The target was the copper chaperone PCu(A)C from Zetaproteobacteria.

Target sequence: MLLALLSASPAYADDLLIEDAWVRLSPPVADSTAAYMVVRNTGSESVKLTGVACDVADSAGMHAMRMDGNRMVMSPLSEVGIPANGEARFSPGGSHVMLMGLKHPLKEGEMVEIVFRLSDGENLTLSAPVRDMRAGHAQHSGMH

Starting nanobody, numbered sequentially along the chain: EVQLVESGGGLVQAGGSLRLSCVASGIDISNNTIAWYRQPPGNERDWVATIRGDKSKYADSVKGRFTVSRDNAKNTLYLQMNSLEPEDTATYYCWDHMFFIWGQGTLVTVSS

Backbone model:
């Protein structure tokens, strides 16, 4: 039945795995912070992250750090591609999810829900703990 | 090269004053959330003050004595420390929250 095959296309979200998600603890009065994770695509088609939102912030966006001449700057990314059988990596010093206009100070261990919009119009939701990565407290070997 | 470099630390008697500087290279700190932290000998790093735009906030232990400020033309953050107490003895670090980088620190010693 050929018509049944057309109705069975899986959503891109079904092929995506989130690994190592966390949100950086910020100092008092800071109104922004960053989230990091690895988004792995186990599917046979490339996927794009086309937006991001987070209820603890007024807005969220994907950004990359790059050199502009002799200065490092942050540039917004309207989309991030995840190759088939590949990954997108959001890490300190690289691409990251910026959370802007924090509605309250975040606390270490607080779970933050982050929602990505995908190129097929579906959403990918993840939960990430807030971590304090200051040198005197983050000595344990759980970081990979 | 991207870095934050603190300076202005030294030995001062209680009741004295110091001004610390944090010079940024390779990033523009004009509109960033920048903070001062300090690490007393043998202790964890503690938050001291944060500046973001025209807003600043201070730890209770330094409120009224310390003032954070910024000179955008020099890409430099300052911490003016007045009425220093022996408990203010620490290595002072600046930290850029937007770019997630630390300075190397400057030692302040307050003698009684």
């Amino acid at each position: 039945m050929l018509l049944a095959l057309l109705s069975a296309s899986p959503a891109y979200a079904d092929d995506l795995l989130i690994e190592d998600a966390w949100v950086r603890l910020s100092p008092p009065v800071a109104d922004s912070t960053a989230a990091y994770m690895v988004v792995r695509n186990t599917g046979s088609e490339s996927v794009k992250l086309t937006g991001v939102a987070c209820d603890v912030a007024d807005s969220a966006g994907m950004h990359a750090m790059r050199m502009d001449g002799n200065r490092m700057v942050m540039s917004p990314l309207s989309e991030v591609g995840i190759p088939a059988n590949g990954e997108a990596r959001f890490s300190p010093g690289g691409s990251h999810v910026m959370l802007m206009g924090l509605k309250h100070p975040l606390k270490e261990g607080e779970m933050v829900e982050i929602v990505f919009r995908l190129s097929d119009g579906e959403n990918l939701t993840l939960s990430a703990p807030v971590r304090d990565m200051r040198a005197g407290h983050a000595q344990h070997s759980g970081m990979h | 090269e991207v870095q934050l470099v603190e300076s202005g630390g030294g030995l001062v008697q209680a009741g004295g004053s110091l001004r610390l500087s944090c010079v940024a290279s390779g990033i523009d700190i004009s509109n960033n959330t920048i903070a001062w932290y300090r690490q007393p000998p043998g202790n964890e790093r503690d938050w001291v003050a944060t500046i973001r735009g025209d807003k600043s906030k201070y730890a209770d232990s330094v409120k009224g004595r310390f003032t954070v400020s910024r000179d955008n033309a020099k890409n430099t953050l300052y911490l003016q420390m007045n009425s220093l107490e022996p408990e203010d003895t620490a290595t002072y670090y600046c930290w850029d929250h937007m770019f997630f980088i630390w300075g190397q620190g400057t030692l302040v010693t307050v003698s009684s």

All structures and binding outcomes here were computed, not measured.

## Round 1: T33K and F99I

Binding after T33K and F99I was predicted to be worse than that of the baseline, the starting nanobody. The binder's Thr33, in CDR1, had rested against target Ala30, and Phe99, in CDR3, against a hydrophobic target patch of Met65, Met72, Val73 and Met74. The variant could not be placed reliably on the target, and the effects of its replacements could not be separated.

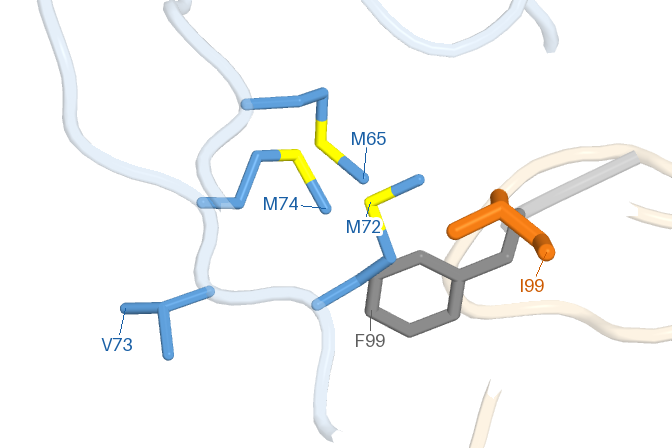
F99I beside target Met65, Met72, Val73 and Met74, with the old side chain gray, the new one orange and target residues blue. Only one of the repeated predictions is pictured each time, with dashes for its possible hydrogen bonds; some don't hold up in repeat predictions, and the text doesn't count them.

## Round 2: T50I and R52T

The T50I and R52T variant received a computed verdict of impaired binding. In CDR2, Thr50 had hydrogen-bonded to the backbone of target Pro28, while Arg52 had bonded to the backbone of target Val29 and formed a salt bridge with Asp31. No dependable pose emerged. Isoleucine lacks a hydroxyl and threonine lacks arginine's charge and reach, so either replacement may have loosened the hold on this loop.

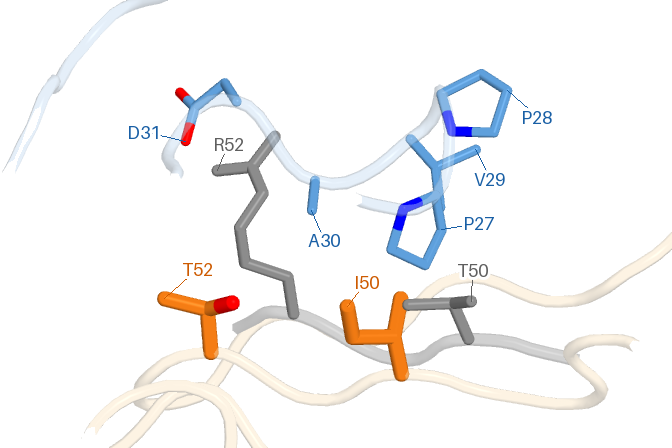
T50I and R52T beside the target loop from Pro27 to Asp31.

## Round 3: D28P and K55D

Together, D28P and K55D were predicted to hinder binding. Asp28 in CDR1 had only grazed target Arg71, and Lys55 in CDR2 had no consistent partner. The variant's placement was uncertain, and these sparse contacts did not explain the loss.

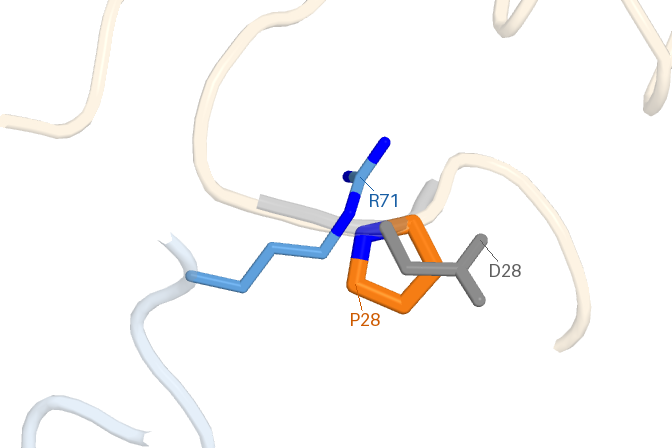
D28P near target Arg71, with the variant laid onto the earlier design's pose.

## Round 4: M98A

Modelled binding after M98A was worse than the baseline's. The binder's Met98, in CDR3, had brushed target Ser32, Met65, Met74 and the target's own Met98. The alanine variant had no reliable pose. The long, flexible side chain may have contributed more than its light contacts suggested.

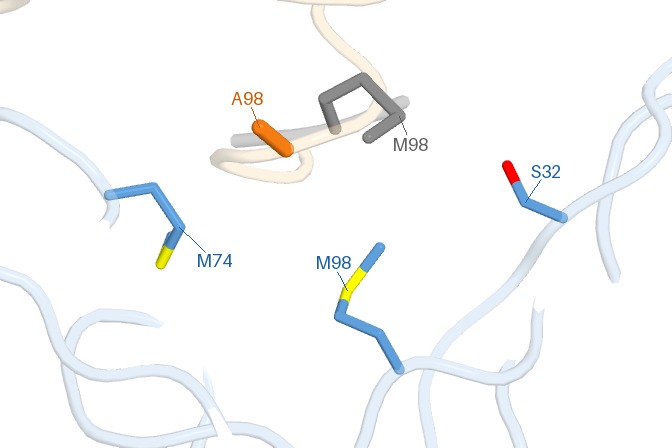
The binder's M98A near target Ser32, Met74 and Met98.

## Round 5: H97D

For the H97D variant, the prediction was an improved binder. His97 in CDR3 had lain against target Ser26, Pro27 and Thr33 and hydrogen-bonded to the backbone of Ser32. Aspartate stayed against target Pro27, hydrogen-bonded to Ser26, and engaged Arg24 through a salt bridge and a backbone hydrogen bond.

Pairing a carboxylate with the positive arginine probably drove the gain. Binder Arg52 also gained packing against target Val29, and binder Trp95 against target Met133. H97D was carried into the baseline.

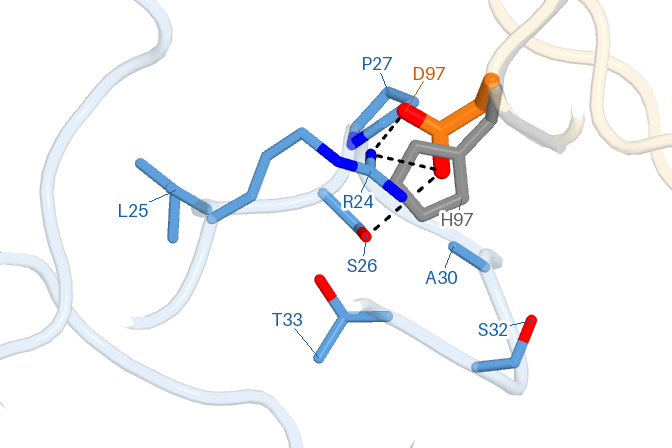
H97D among target Arg24, Ser26, Pro27, Ser32 and Thr33.

## Round 6: T50R and D97T

In combination, T50R and D97T hindered predicted binding. Binder Thr50 had touched target Pro27 and Pro28 and bonded to the Pro28 backbone, while binder Asp97 had paired with target Arg24. The new complex could not be modelled with confidence. Bulk at position 50, loss of charge at 97, or both could have been responsible.

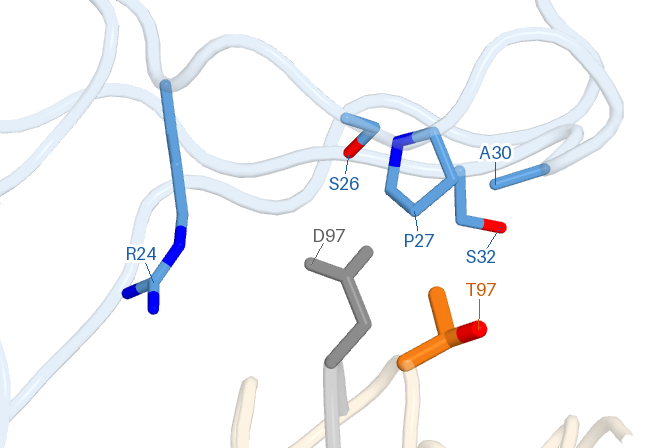
D97T near target Arg24, Ser26 and Pro27.

## Round 7: A35W

Binding after A35W was predicted to be far worse than that of the baseline. The methyl group of Ala35, in CDR1, had sat against target Pro27. Tryptophan gave no trustworthy pose, plausibly because its large ring took up space that the target loop needed.

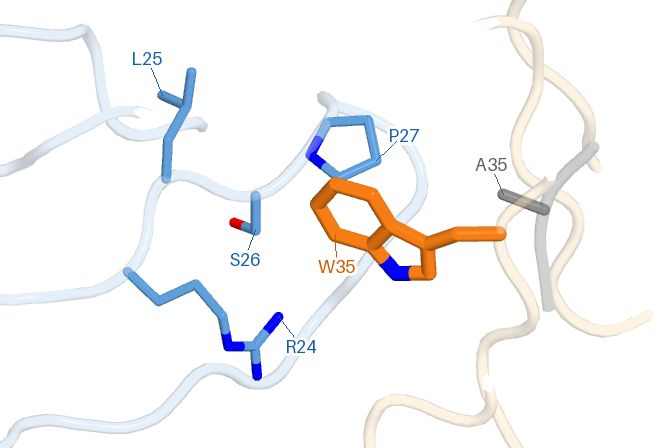
A35W beside target Arg24, Leu25, Ser26 and Pro27.

## Round 8: K55L and F100T

The computed verdict on K55L with F100T was a greatly improved binder. In the baseline, binder Lys55 now lay against target Val29, and leucine kept that contact. Phe100 in CDR3 had touched target Arg24, Ala34 and Met65, whereas threonine retained only Arg24.

Leucine may have been a better nonpolar partner for valine, and a small polar residue may have fitted more easily beside arginine. The contacts alone did not explain so large a gain, and neither replacement was tried separately. Both joined the baseline.

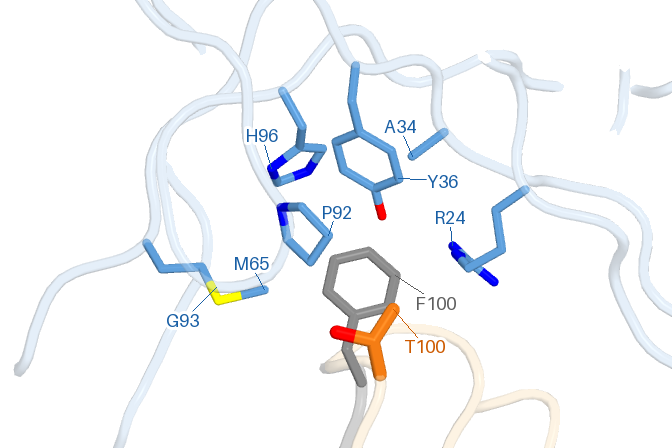
F100T near target Arg24, Ala34, Tyr36 and Met65.

## Round 9: T50S

For this binder, T50S was predicted to help binding. Serine preserved the hydrogen bond to the backbone of target Pro28 but gave up threonine's packing against Pro27, Pro28 and Val29. Binder Lys57 gained contact with Pro28. The hydroxyl seemed to be the useful part, and removing the methyl may have let the loop settle more comfortably. T50S was carried forward.

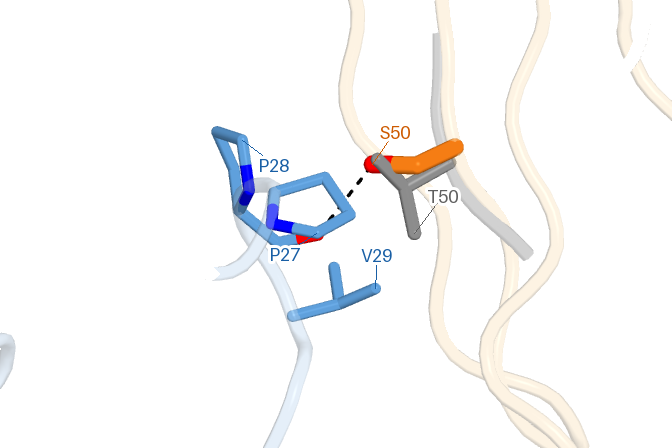
T50S beside target Pro27, Pro28 and Val29.

## Round 10: D97F

Computed binding after D97F fell far below the baseline's. Phenylalanine spread over target Arg24 through Pro27 and Thr33 and kept the backbone hydrogen bond to Arg24, but lost the salt bridge and the bond to Ser26.

Elsewhere, binder Ala35 lost target Pro27, binder Ser50 lost its bond to target Pro28, and binder Trp95 shifted from target Met133 to Pro27. New contacts, including a hydrogen bond from binder Thr100 to target Arg24, apparently could not compensate.

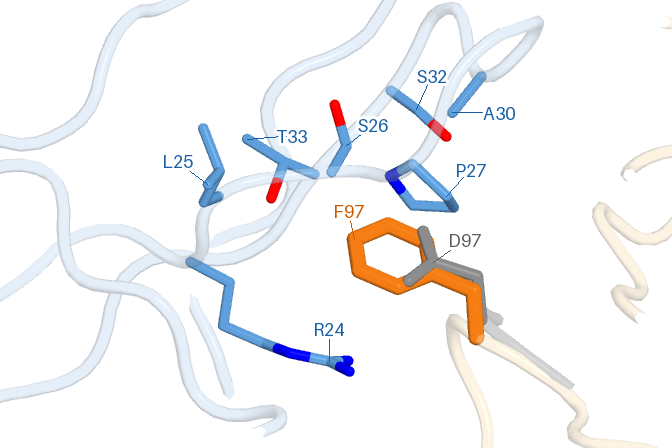
D97F among target Arg24, Leu25, Ser26, Pro27 and Thr33.

## Round 11: A35Y

For the A35Y variant, the prediction was a severely impaired binder. Binder Ala35 had again been against target Pro27, and tyrosine left the binding pose unresolved. As with tryptophan, the likely cause was too little room for an aromatic ring.

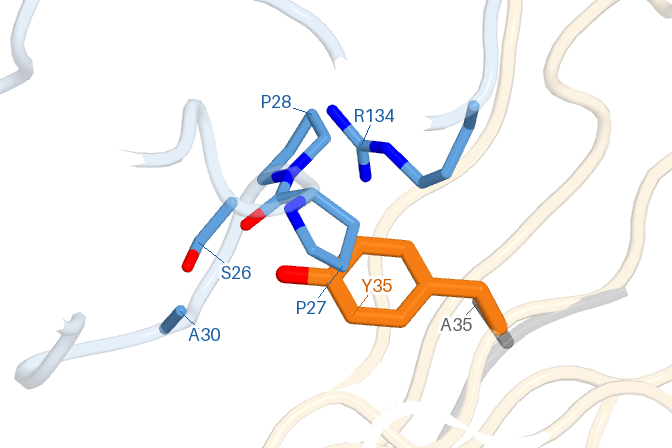
A35Y near target Ser26, Pro27 and Pro28, with the variant laid onto the earlier design's pose.

## Round 12: S50M and R52K

Together, S50M and R52K strongly hindered modelled binding. Methionine reached target Val29 but lost the hydrogen bond to the Pro28 backbone. Lysine preserved the salt bridge with target Asp31 but lost arginine's packing and backbone bond at Val29.

Binder Thr33 and Lys57 also parted from target Ala30 and Pro28, respectively, and framework Tyr37 lost its hydrogen bond to target Arg134. Charge pairing alone seemed insufficient to hold the loop, though neither replacement could be singled out.

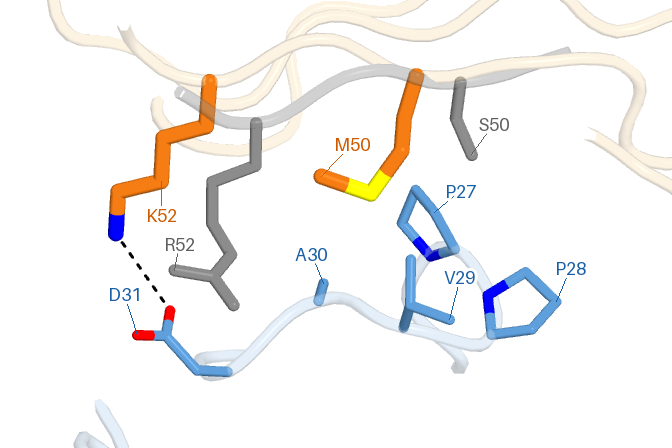
S50M and R52K beside the target loop from Pro27 to Asp31.

## Round 13: D97L

Binding after D97L was expected to be much weaker than the baseline's. Leucine resembles aspartate in shape, but its side chain could supply neither the salt bridge to target Arg24 nor a hydrogen bond to Ser26. No convincing pose was found. Like D97F, this suggested that the site rewarded polar pairing over hydrophobic packing.

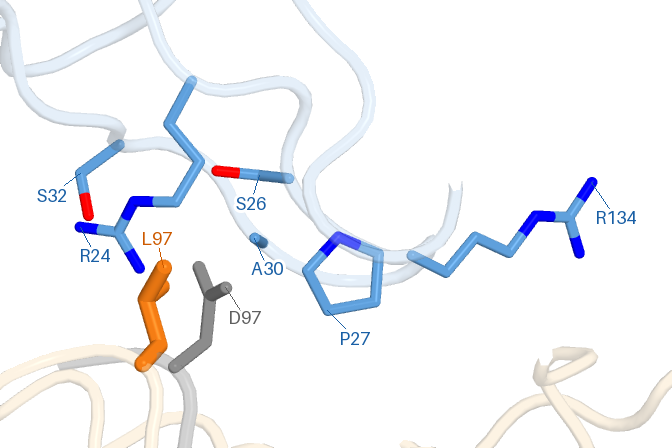
D97L near target Arg24, Ser26 and Pro27.

## Round 14: F99I

The computed verdict on F99I alone was an impaired binder. Binder Phe99 had spanned target Met65, Met72, Val73 and Met74, while isoleucine reached only Met65. Aromatic rings pack well against methionine, and the shorter, branched side chain probably could not cover the patch.

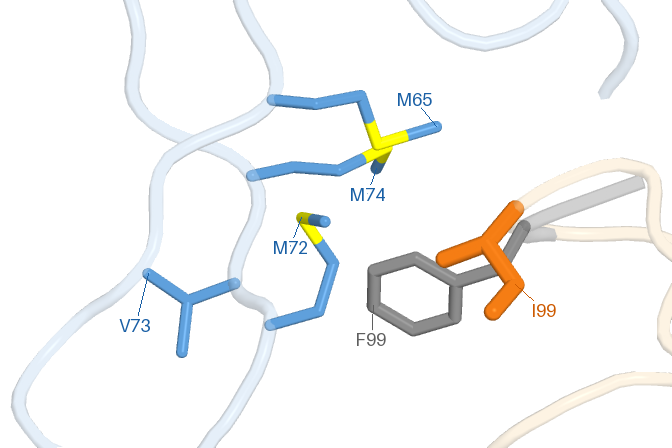
F99I beside target Met65, Met72, Val73 and Met74.

## Round 15: G26A and M98N

For this binder, G26A with M98N was predicted to be binding-neutral. In CDR1, Ala26 kept glycine's backbone-to-backbone hydrogen bond with target Met72, which needed no particular side chain. Binder Met98 had rested on target Met74, while asparagine only skimmed Ser32, Met65 and Met74. Methionine thus appeared dispensable here, although opposing effects could have cancelled. Neither replacement was kept.

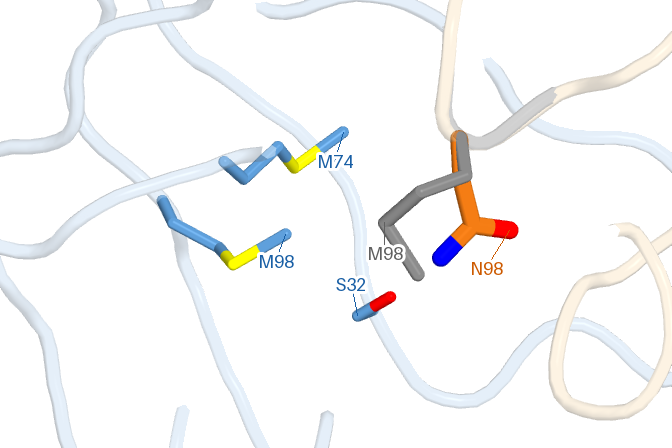
The binder's M98N near target Ser32, Met74 and Met98.

## Final design

The best design carried T50S, K55L, H97D and F100T and was predicted to bind far better than the starting nanobody.

Final sequence: EVQLVESGGGLVQAGGSLRLSCVASGIDISNNTIAWYRQPPGNERDWVASIRGDLSKYADSVKGRFTVSRDNAKNTLYLQMNSLEPEDTATYYCWDDMFTIWGQGTLVTVSS

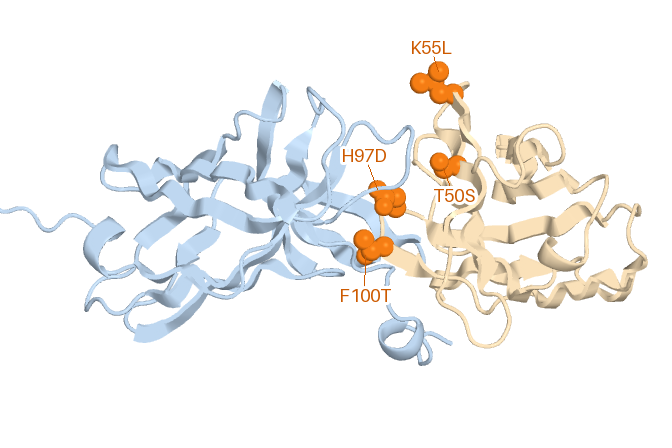
The whole final complex, with the target pale blue, the binder pale orange and side chains that differ from the start as orange spheres.

## What the target favored

The predictions favored polar anchors along the target stretch from Arg24 to Asp31: aspartate at binder position 97 for Arg24 and Ser26, a small hydroxyl side chain at 50 for the Pro28 backbone, and probably arginine at 52 for Val29 and Asp31. They also favored a small residue at binder position 35 against target Pro27, and phenylalanine at 99 across the methionine-rich patch. Binder Leu55 and Thr100 were favored as a pair. Binder Tyr37, Trp95 and Trp102 lay against target Arg134, and binder Trp47 against target Pro28, but these were never varied.

The predictions argued against aromatic bulk at binder position 35, hydrophobic residues at 97, alanine at 98 and isoleucine at 99. They also disfavored paired replacements at 50 and 52 that gave up hydrogen bonds to the target's backbone.